Q: The target is a transcriptional repressor from Planctomycetota: MSPARDSQSPARTRAFRRMSGRQGARAVKSGIRQEAQRLLDSTGLRRTGPRLAVLGVLFEAGRPITHEQITAKLAEAAPNKVTIYRVLESLVEADIVHKAFLRDRAQHFELANRCTASQCHPHFTCTSCETTYCFADVALPMTKSPMGFTVLHQRVQLEGLCPNCSEKTG

The starting minibinder is: QDKRFFRRKFRKFRRLAKRLSKKNRFIANFFERQFDKFKQKPYSSPEERRSSLRRLLRRIRKALRNQ

Co-folded model of the target and the binder:
Amino acid sequence: MSPARDSQSPARTRAFRRMSGRQGARAVKSGIRQEAQRLLDSTGLRRTGPRLAVLGVLFEAGRPITHEQITAKLAEAAPNKVTIYRVLESLVEADIVHKAFLRDRAQHFELANRCTASQCHPHFTCTSCETTYCFADVALPMTKSPMGFTVLHQRVQLEGLCPNCSEKTG
Amino acid sequence: QDKRFFRRKFRKFRRLAKRLSKKNRFIANFFERQFDKFKQKPYSSPEERRSSLRRLLRRIRKALRNQ
């Protein structure tokens, strides 16, 4: 058999998305670990077990998730609570993770790979089922400020009904 | 003088970012954000601004080599 690595080319997995279920959890895990390692190396952060673990969860989630959700997904391998928070803060400071939004008193985090310096994609929350969606391919114009204000970052949260919940009302 | 310096370096950055995006889109997007932040940041002197841009160029070149 080929080398123990996932044998999938880095180019195929560089903009990681969740793989379909055809390849198995081990293959996905290996490719995600390699990408997290390259990310840390390229951004100047030292590789640490906790950083790789938290990044791995964020890569797999593909959407904003909370500290508690990260802890749950790491389960028995989870670092303690303080360590996970410190890792998230360092990744946010390094601009590879961002604070997506605060909901129900819980900060949600996601990878910053789809953000510009001044704006991230909109997040939509269904007011009926409370599911949050990322509109990753939607670009919004920056807010004009005629009064001399300097807008450094724009975050847009949308609320309404998701397609499933809209069907129920119609 | 400064306009020529920045025009040349901006062009170089864009070429490096384009090459990096072919190998690793996530890391390329990271550097595009650092570049945008560089352009938006108020610098206390032109020397600081030039130095900051040179550092950014060194970082993206290193990242490209490590892919």

A: All structures and binding changes discussed here are computed, not measured.

Q: What does F26D+R59Q do to the binder?

A: Computed binding goes down sharply, and no reliable bound arrangement emerges. Binder Phe26 originally nestles against the target's Leu39, Phe59, Leu111 and Asn113, while binder Arg59 only grazes target Thr43. A charge in that largely greasy patch is the likelier problem, though the substitutions aren't separated.

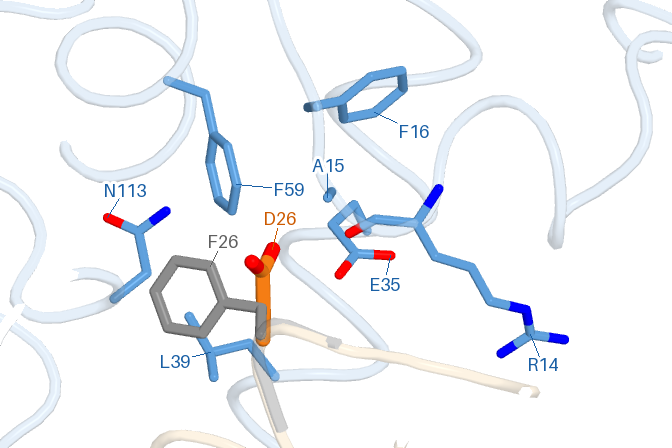
F26D laid onto the earlier pose near target Leu39 and Phe59, with the old side chain gray, the new one orange and target residues blue. Only one of the repeated predictions is pictured each time, with dashes for its possible hydrogen bonds; the discussion ignores those that don't recur across predictions.

Q: And N29L+Q67N, on the starting design?

A: Computed binding goes up, making this the incumbent. Binder position 29 trades a hydrogen bond to the target's Asn113 backbone for packing against its Arg114 and Thr116. Binder Asn67 keeps the glutamine's hydrogen bond to target Ser42, so leucine's nonpolar contact is a plausible source of the gain.

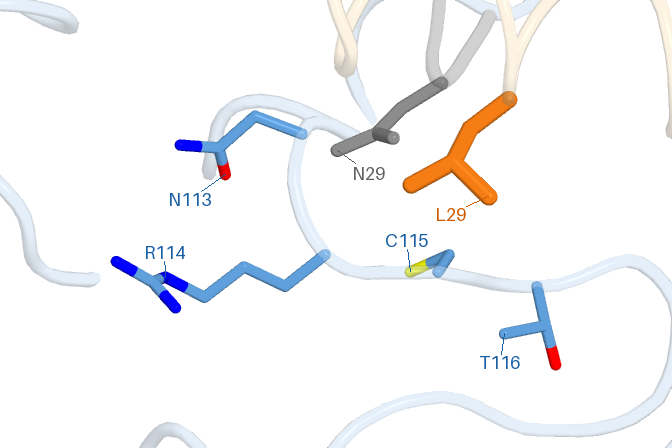
N29L beside target Asn113, Arg114 and Thr116.

Q: What about L29R+N67E?

A: It takes computed binding down. Binder Arg29 gives up leucine's packing for a hydrogen bond to the target's Asn113 backbone, and binder Glu67 exchanges the bond to target Ser42 for a salt bridge with its Arg38. These polar links apparently don't repay the losses.

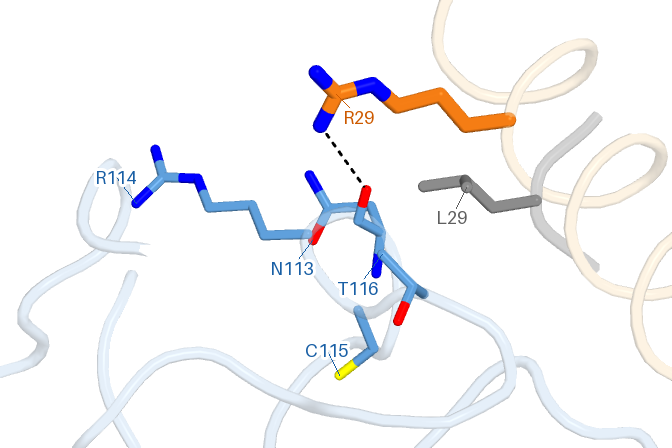
L29R near target Asn113, Arg114 and Thr116.

Q: How does F31M+Q40L fare?

A: Computed binding goes far down. Binder position 31 loses a marginal touch on target Ser42, position 40 still meets target Leu152, and binder Phe30 leaves target Ile96. Such modest changes don't explain so large a drop.

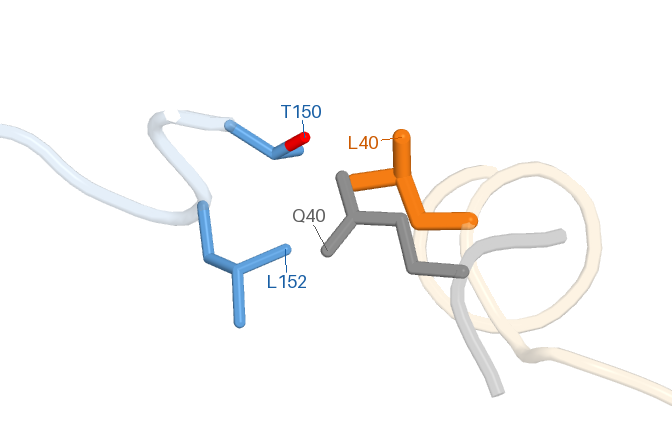
Q40L with target Thr150 and Leu152.

Q: What happens with L29Y+R33K?

A: Computed binding goes down, although binder Tyr29 spreads farther along a target loop and hydrogen-bonds to its Thr116 backbone. Binder Arg33 forms a salt bridge with target Asp95 and hydrogen bonds to the target backbone at Asp95, Ala112 and Cys115. Lysine keeps the charge but none of those bonds, suggesting that arginine's broad, branched tip matters.

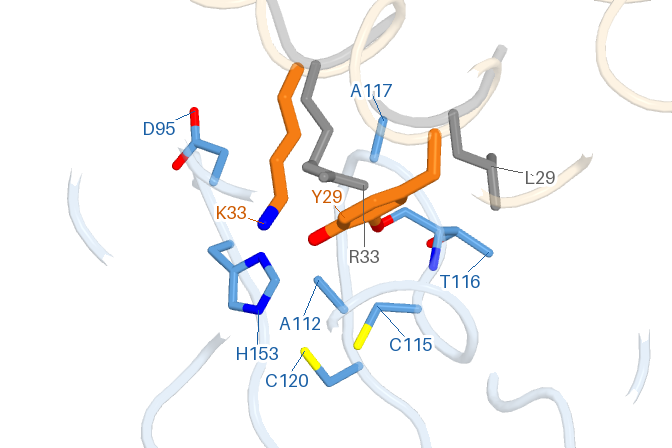
L29Y and R33K among target Asp95, Ala112, Cys115 and Thr116.

Q: And I27L+L29F?

A: Computed binding stays about level, so the incumbent stands. Binder Leu27 meets the target's Leu39 and Ser42 as isoleucine does, while binder Phe29 keeps target Arg114 but loses Thr116. Both sites seem to tolerate these hydrophobic alternatives.

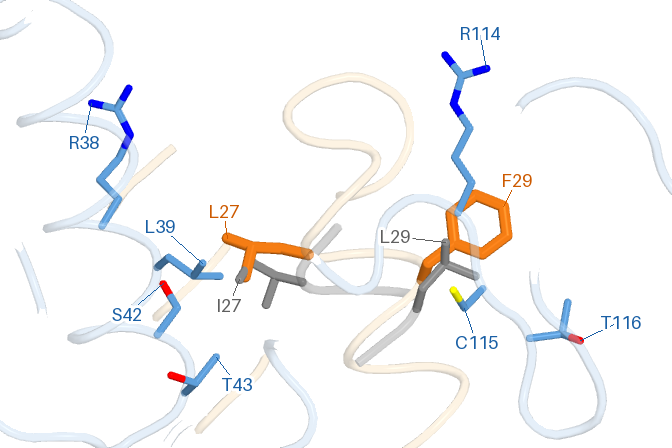
I27L and L29F with target Leu39, Ser42 and Arg114.

Q: What comes of F26V+R33I?

A: This sends computed binding steeply down. Binder Val26 no longer reaches the target's Leu111 and Ala112, and binder Ile33 touches target Asp95 without arginine's salt bridge or hydrogen bonds. Nonpolar and polar anchoring probably both suffer.

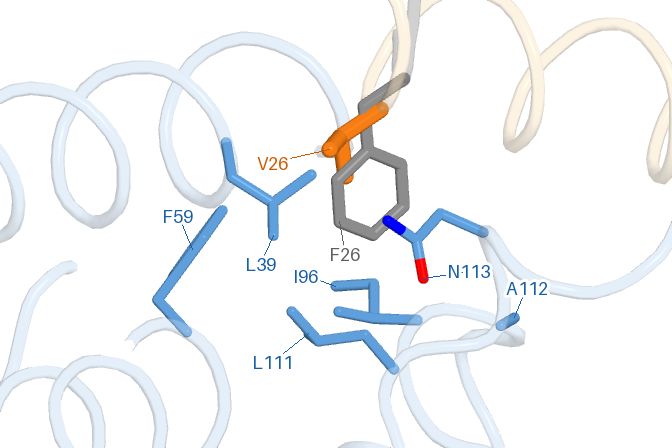
F26V near target Leu39, Phe59, Leu111 and Ala112.

Q: How about F30S+Q34K?

A: Computed binding goes down heavily, and the binder can't be placed with confidence. In the incumbent, Phe30 lies against the target's Thr43, Asp95 and Ile96, and binder Gln34 hydrogen-bonds to that aspartate. Little serine presumably can't cover the ring's footprint, but the lysine may share the blame.

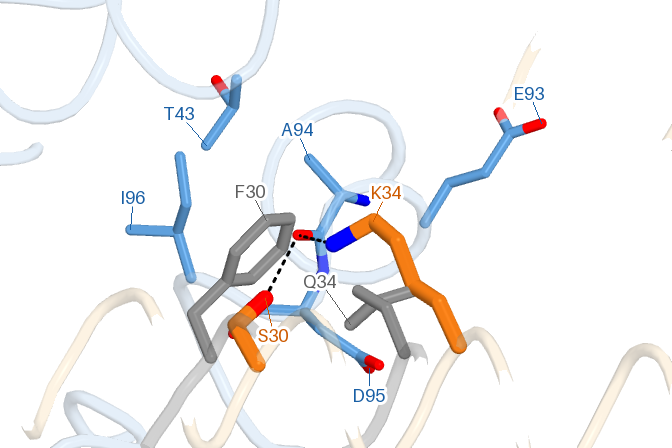
F30S and Q34K with target Thr43, Asp95 and Ile96.

Q: What does F30L+K37F give?

A: Computed binding goes a long way down. Binder Leu30 retains only target Asp95, and replacing binder Lys37 removes a salt bridge to that same residue. The binder shifts, and its Phe26 loses the target's Phe59 and Leu111, so the original pair may help seat the helix.

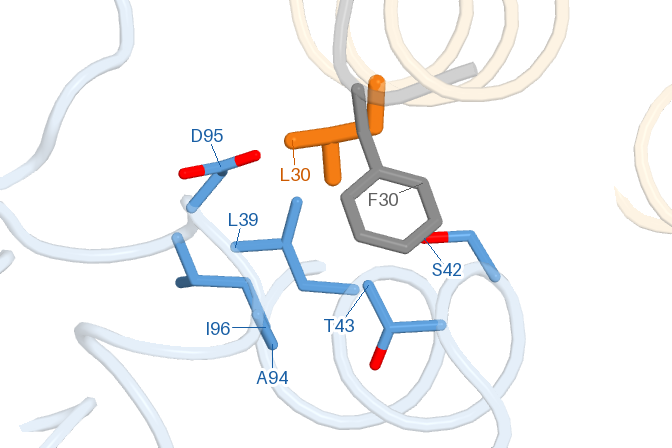
F30L beside target Thr43, Asp95 and Ile96.

Q: And F26Q+R33K?

A: Down goes computed binding. The binder's polar Gln26 finds no lasting contact in the hydrophobic patch, and its Lys33 rests against target Ala117 without arginine's bonds. The binder moves and its Arg55 gains a salt bridge to target Glu93, evidently too little to compensate.

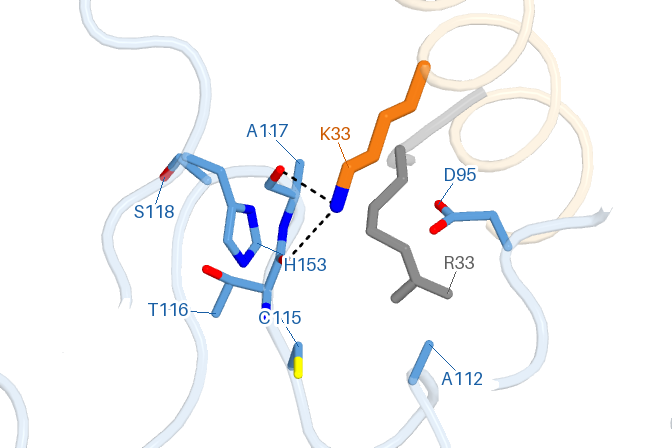
R33K near target Asp95, Ala112 and Ala117.

Q: What is the effect of N24H+R33I?

A: Computed binding goes down. In a binder loop, His24 preserves the hydrogen bond to target Glu35 and adds contact with target Arg38. Binder Ile33 leans on the target's Asp95 and Ala117, but its side chain cannot hydrogen-bond, which is the more probable cost.

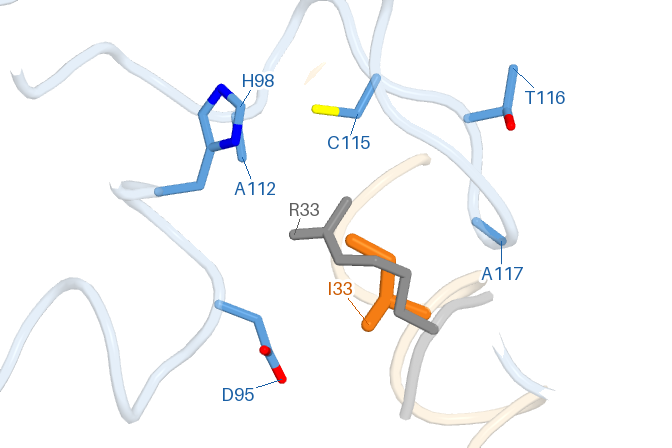
R33I with target Asp95, Cys115 and Ala117.

Q: How does D36E+R59L compare?

A: Computed binding is essentially unchanged, and neither substitution is kept. Binder Glu36 offers target Ala117 the same charge and contact as aspartate, while position 59, on the binder's third helix, still only skims the target.

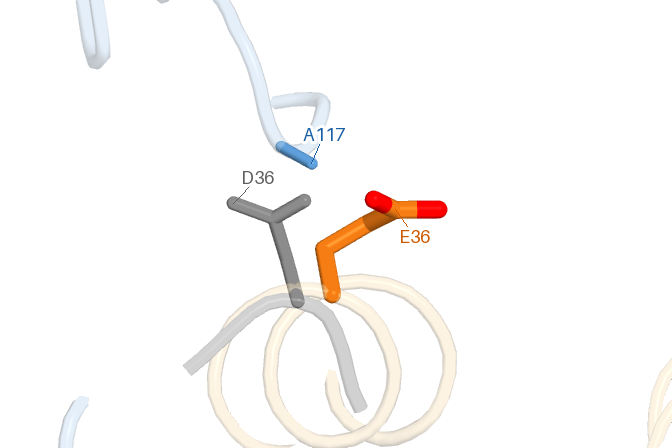
D36E beside target Ala117.

Q: What about F30W+D36F?

A: Computed binding goes up, and this becomes the incumbent, retaining N29L+Q67N. Binder Trp30 keeps the target's Thr43 and Asp95, loses Ile96, and hydrogen-bonds to the target's Ala94 backbone, which phenylalanine's ring cannot do. Binder Phe36 extends from target Ala117 to Leu152, nonpolar neighbours that plausibly suit a ring better than an acid. Either substitution could carry the gain.

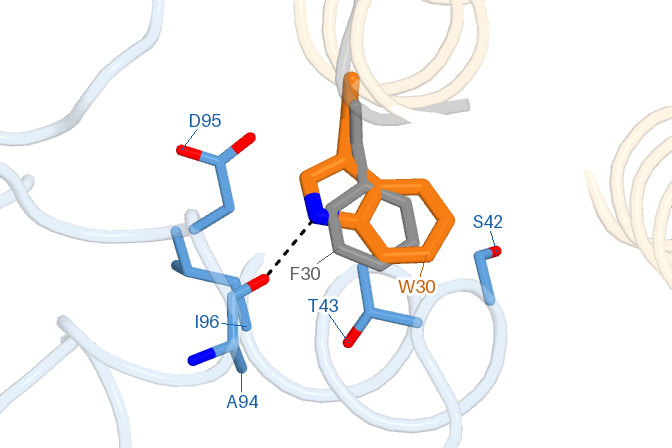
F30W among target Thr43, Ala94, Asp95 and Ile96.

Q: What follows from F26M+L29N?

A: The pair brings computed binding down. Binder Met26 is hydrophobic but misses the target's Leu111 and Ala112, while binder Asn29 merely brushes the loop where leucine meets target Arg114. Thinner packing at both sites may be responsible.

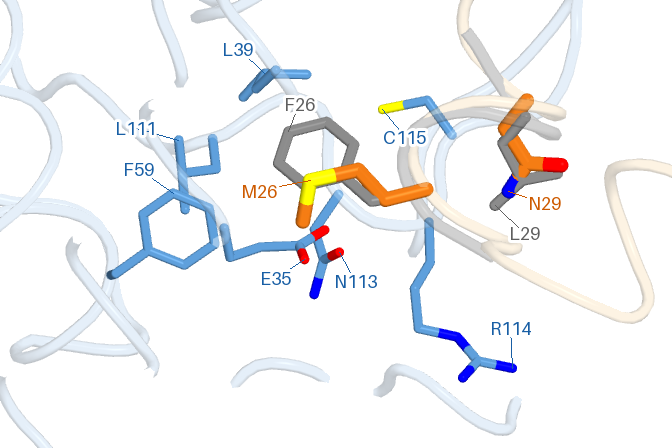
F26M and L29N near target Leu39, Phe59, Leu111 and Arg114.

Q: And F26V+Q40Y?

A: Computed binding goes down. Binder Tyr40 adds target Thr150 to the existing Leu152 contact, but binder Val26 holds only target Asn113. The added contact seemingly can't make up for vacating the hydrophobic patch.

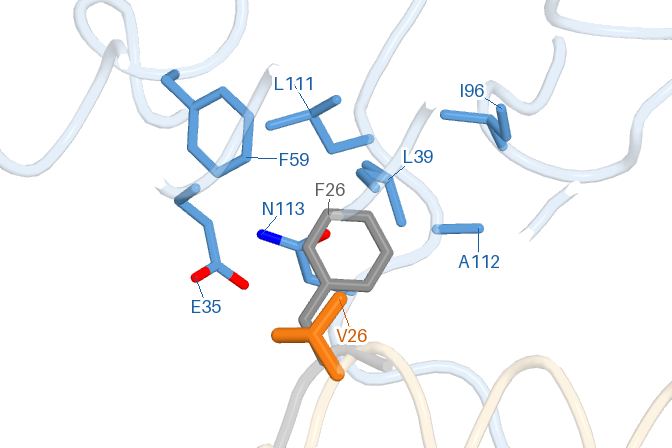
F26V with target Leu39, Phe59 and Asn113.

Q: Where does F26L+A63G land?

A: Computed binding goes down sharply. Binder Leu26 loses the target's Leu111 and Ala112, and binder Arg33 lets go of target Cys115. Binder position 63 hardly meets the target either way, but glycine may loosen the third helix and add to the damage.

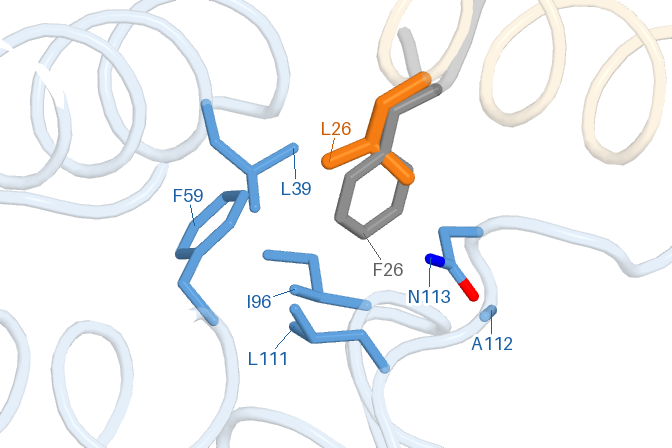
F26L near target Phe59, Leu111 and Ala112.

Q: How does L29W+W30T do?

A: It moves computed binding down. Binder Trp29 hydrogen-bonds to the target's Asp95 backbone and lies along its Cys115, Thr116 and Ala117. Binder Thr30 bonds to target Ser42 but leaves Ala94 and Asp95. Meanwhile binder Arg33 loses its bonds to the target backbone, perhaps crowded out by the relocated ring.

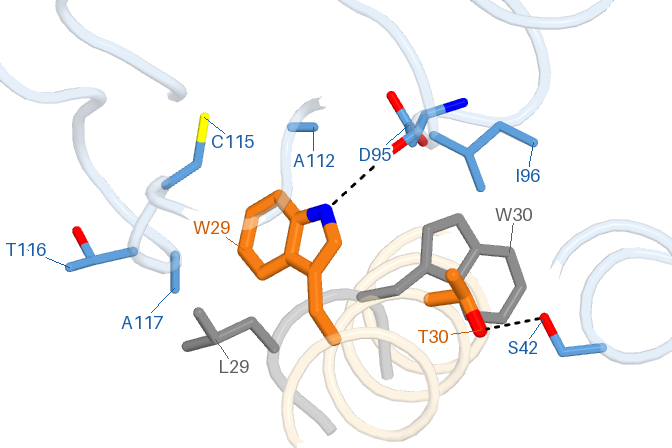
L29W and W30T with target Ser42, Asp95 and Cys115.

Q: And R25Y+L29V?

A: Computed binding goes down. Binder position 25 loses its faint contact with the target's Asn113 and Arg114, and the shorter Val29 gives up target Arg114, scarcely reaching Cys115. Binder Arg33 also loses its bond to that cysteine's backbone. Valine's limited reach and poorer fit in helices may contribute.

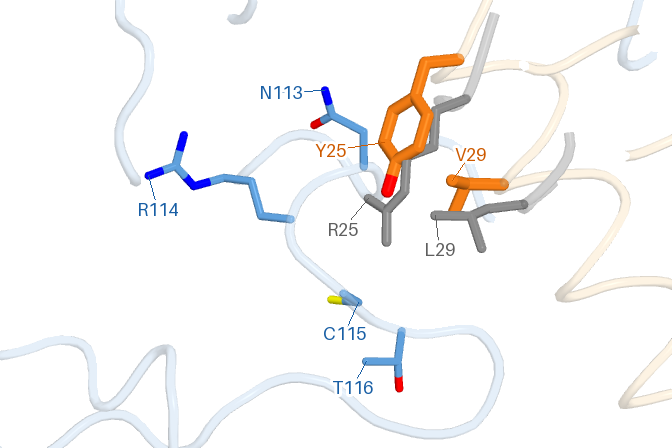
R25Y and L29V beside target Asn113, Arg114 and Cys115.

Q: Which design is best overall?

A: The one carrying N29L+F30W+D36F+Q67N, with computed binding far above the start: QDKRFFRRKFRKFRRLAKRLSKKNRFIALWFERQFFKFKQKPYSSPEERRSSLRRLLRRIRKALRNN

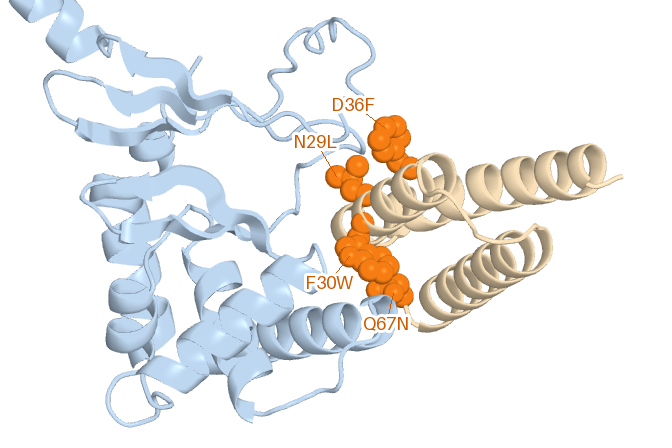
The whole final complex, with the target pale blue, the binder pale orange and side chains that differ from the start as orange spheres.

Q: What does this target want from a binder?

A: The predictions favor an interface carried by the binder's second helix, though paired substitutions leave individual roles inferred. They favor Phe26 against the target's Leu39, Phe59 and Leu111, and a large aromatic at binder position 30, where tryptophan also bonds to the target backbone. Around target Asp95 they favor the binder's Arg33, Gln34 and Lys37, with arginine also tying into the neighbouring loop. Leucine or phenylalanine suits binder position 29 beside target Arg114, and binder Phe36 appears to suit the target's Ala117 and Leu152.

They disfavor aliphatic, polar or charged replacements at binder position 26, smaller side chains at 30, and lysine or isoleucine at 33. Extra contacts elsewhere don't rescue computed binding when those anchors are lost.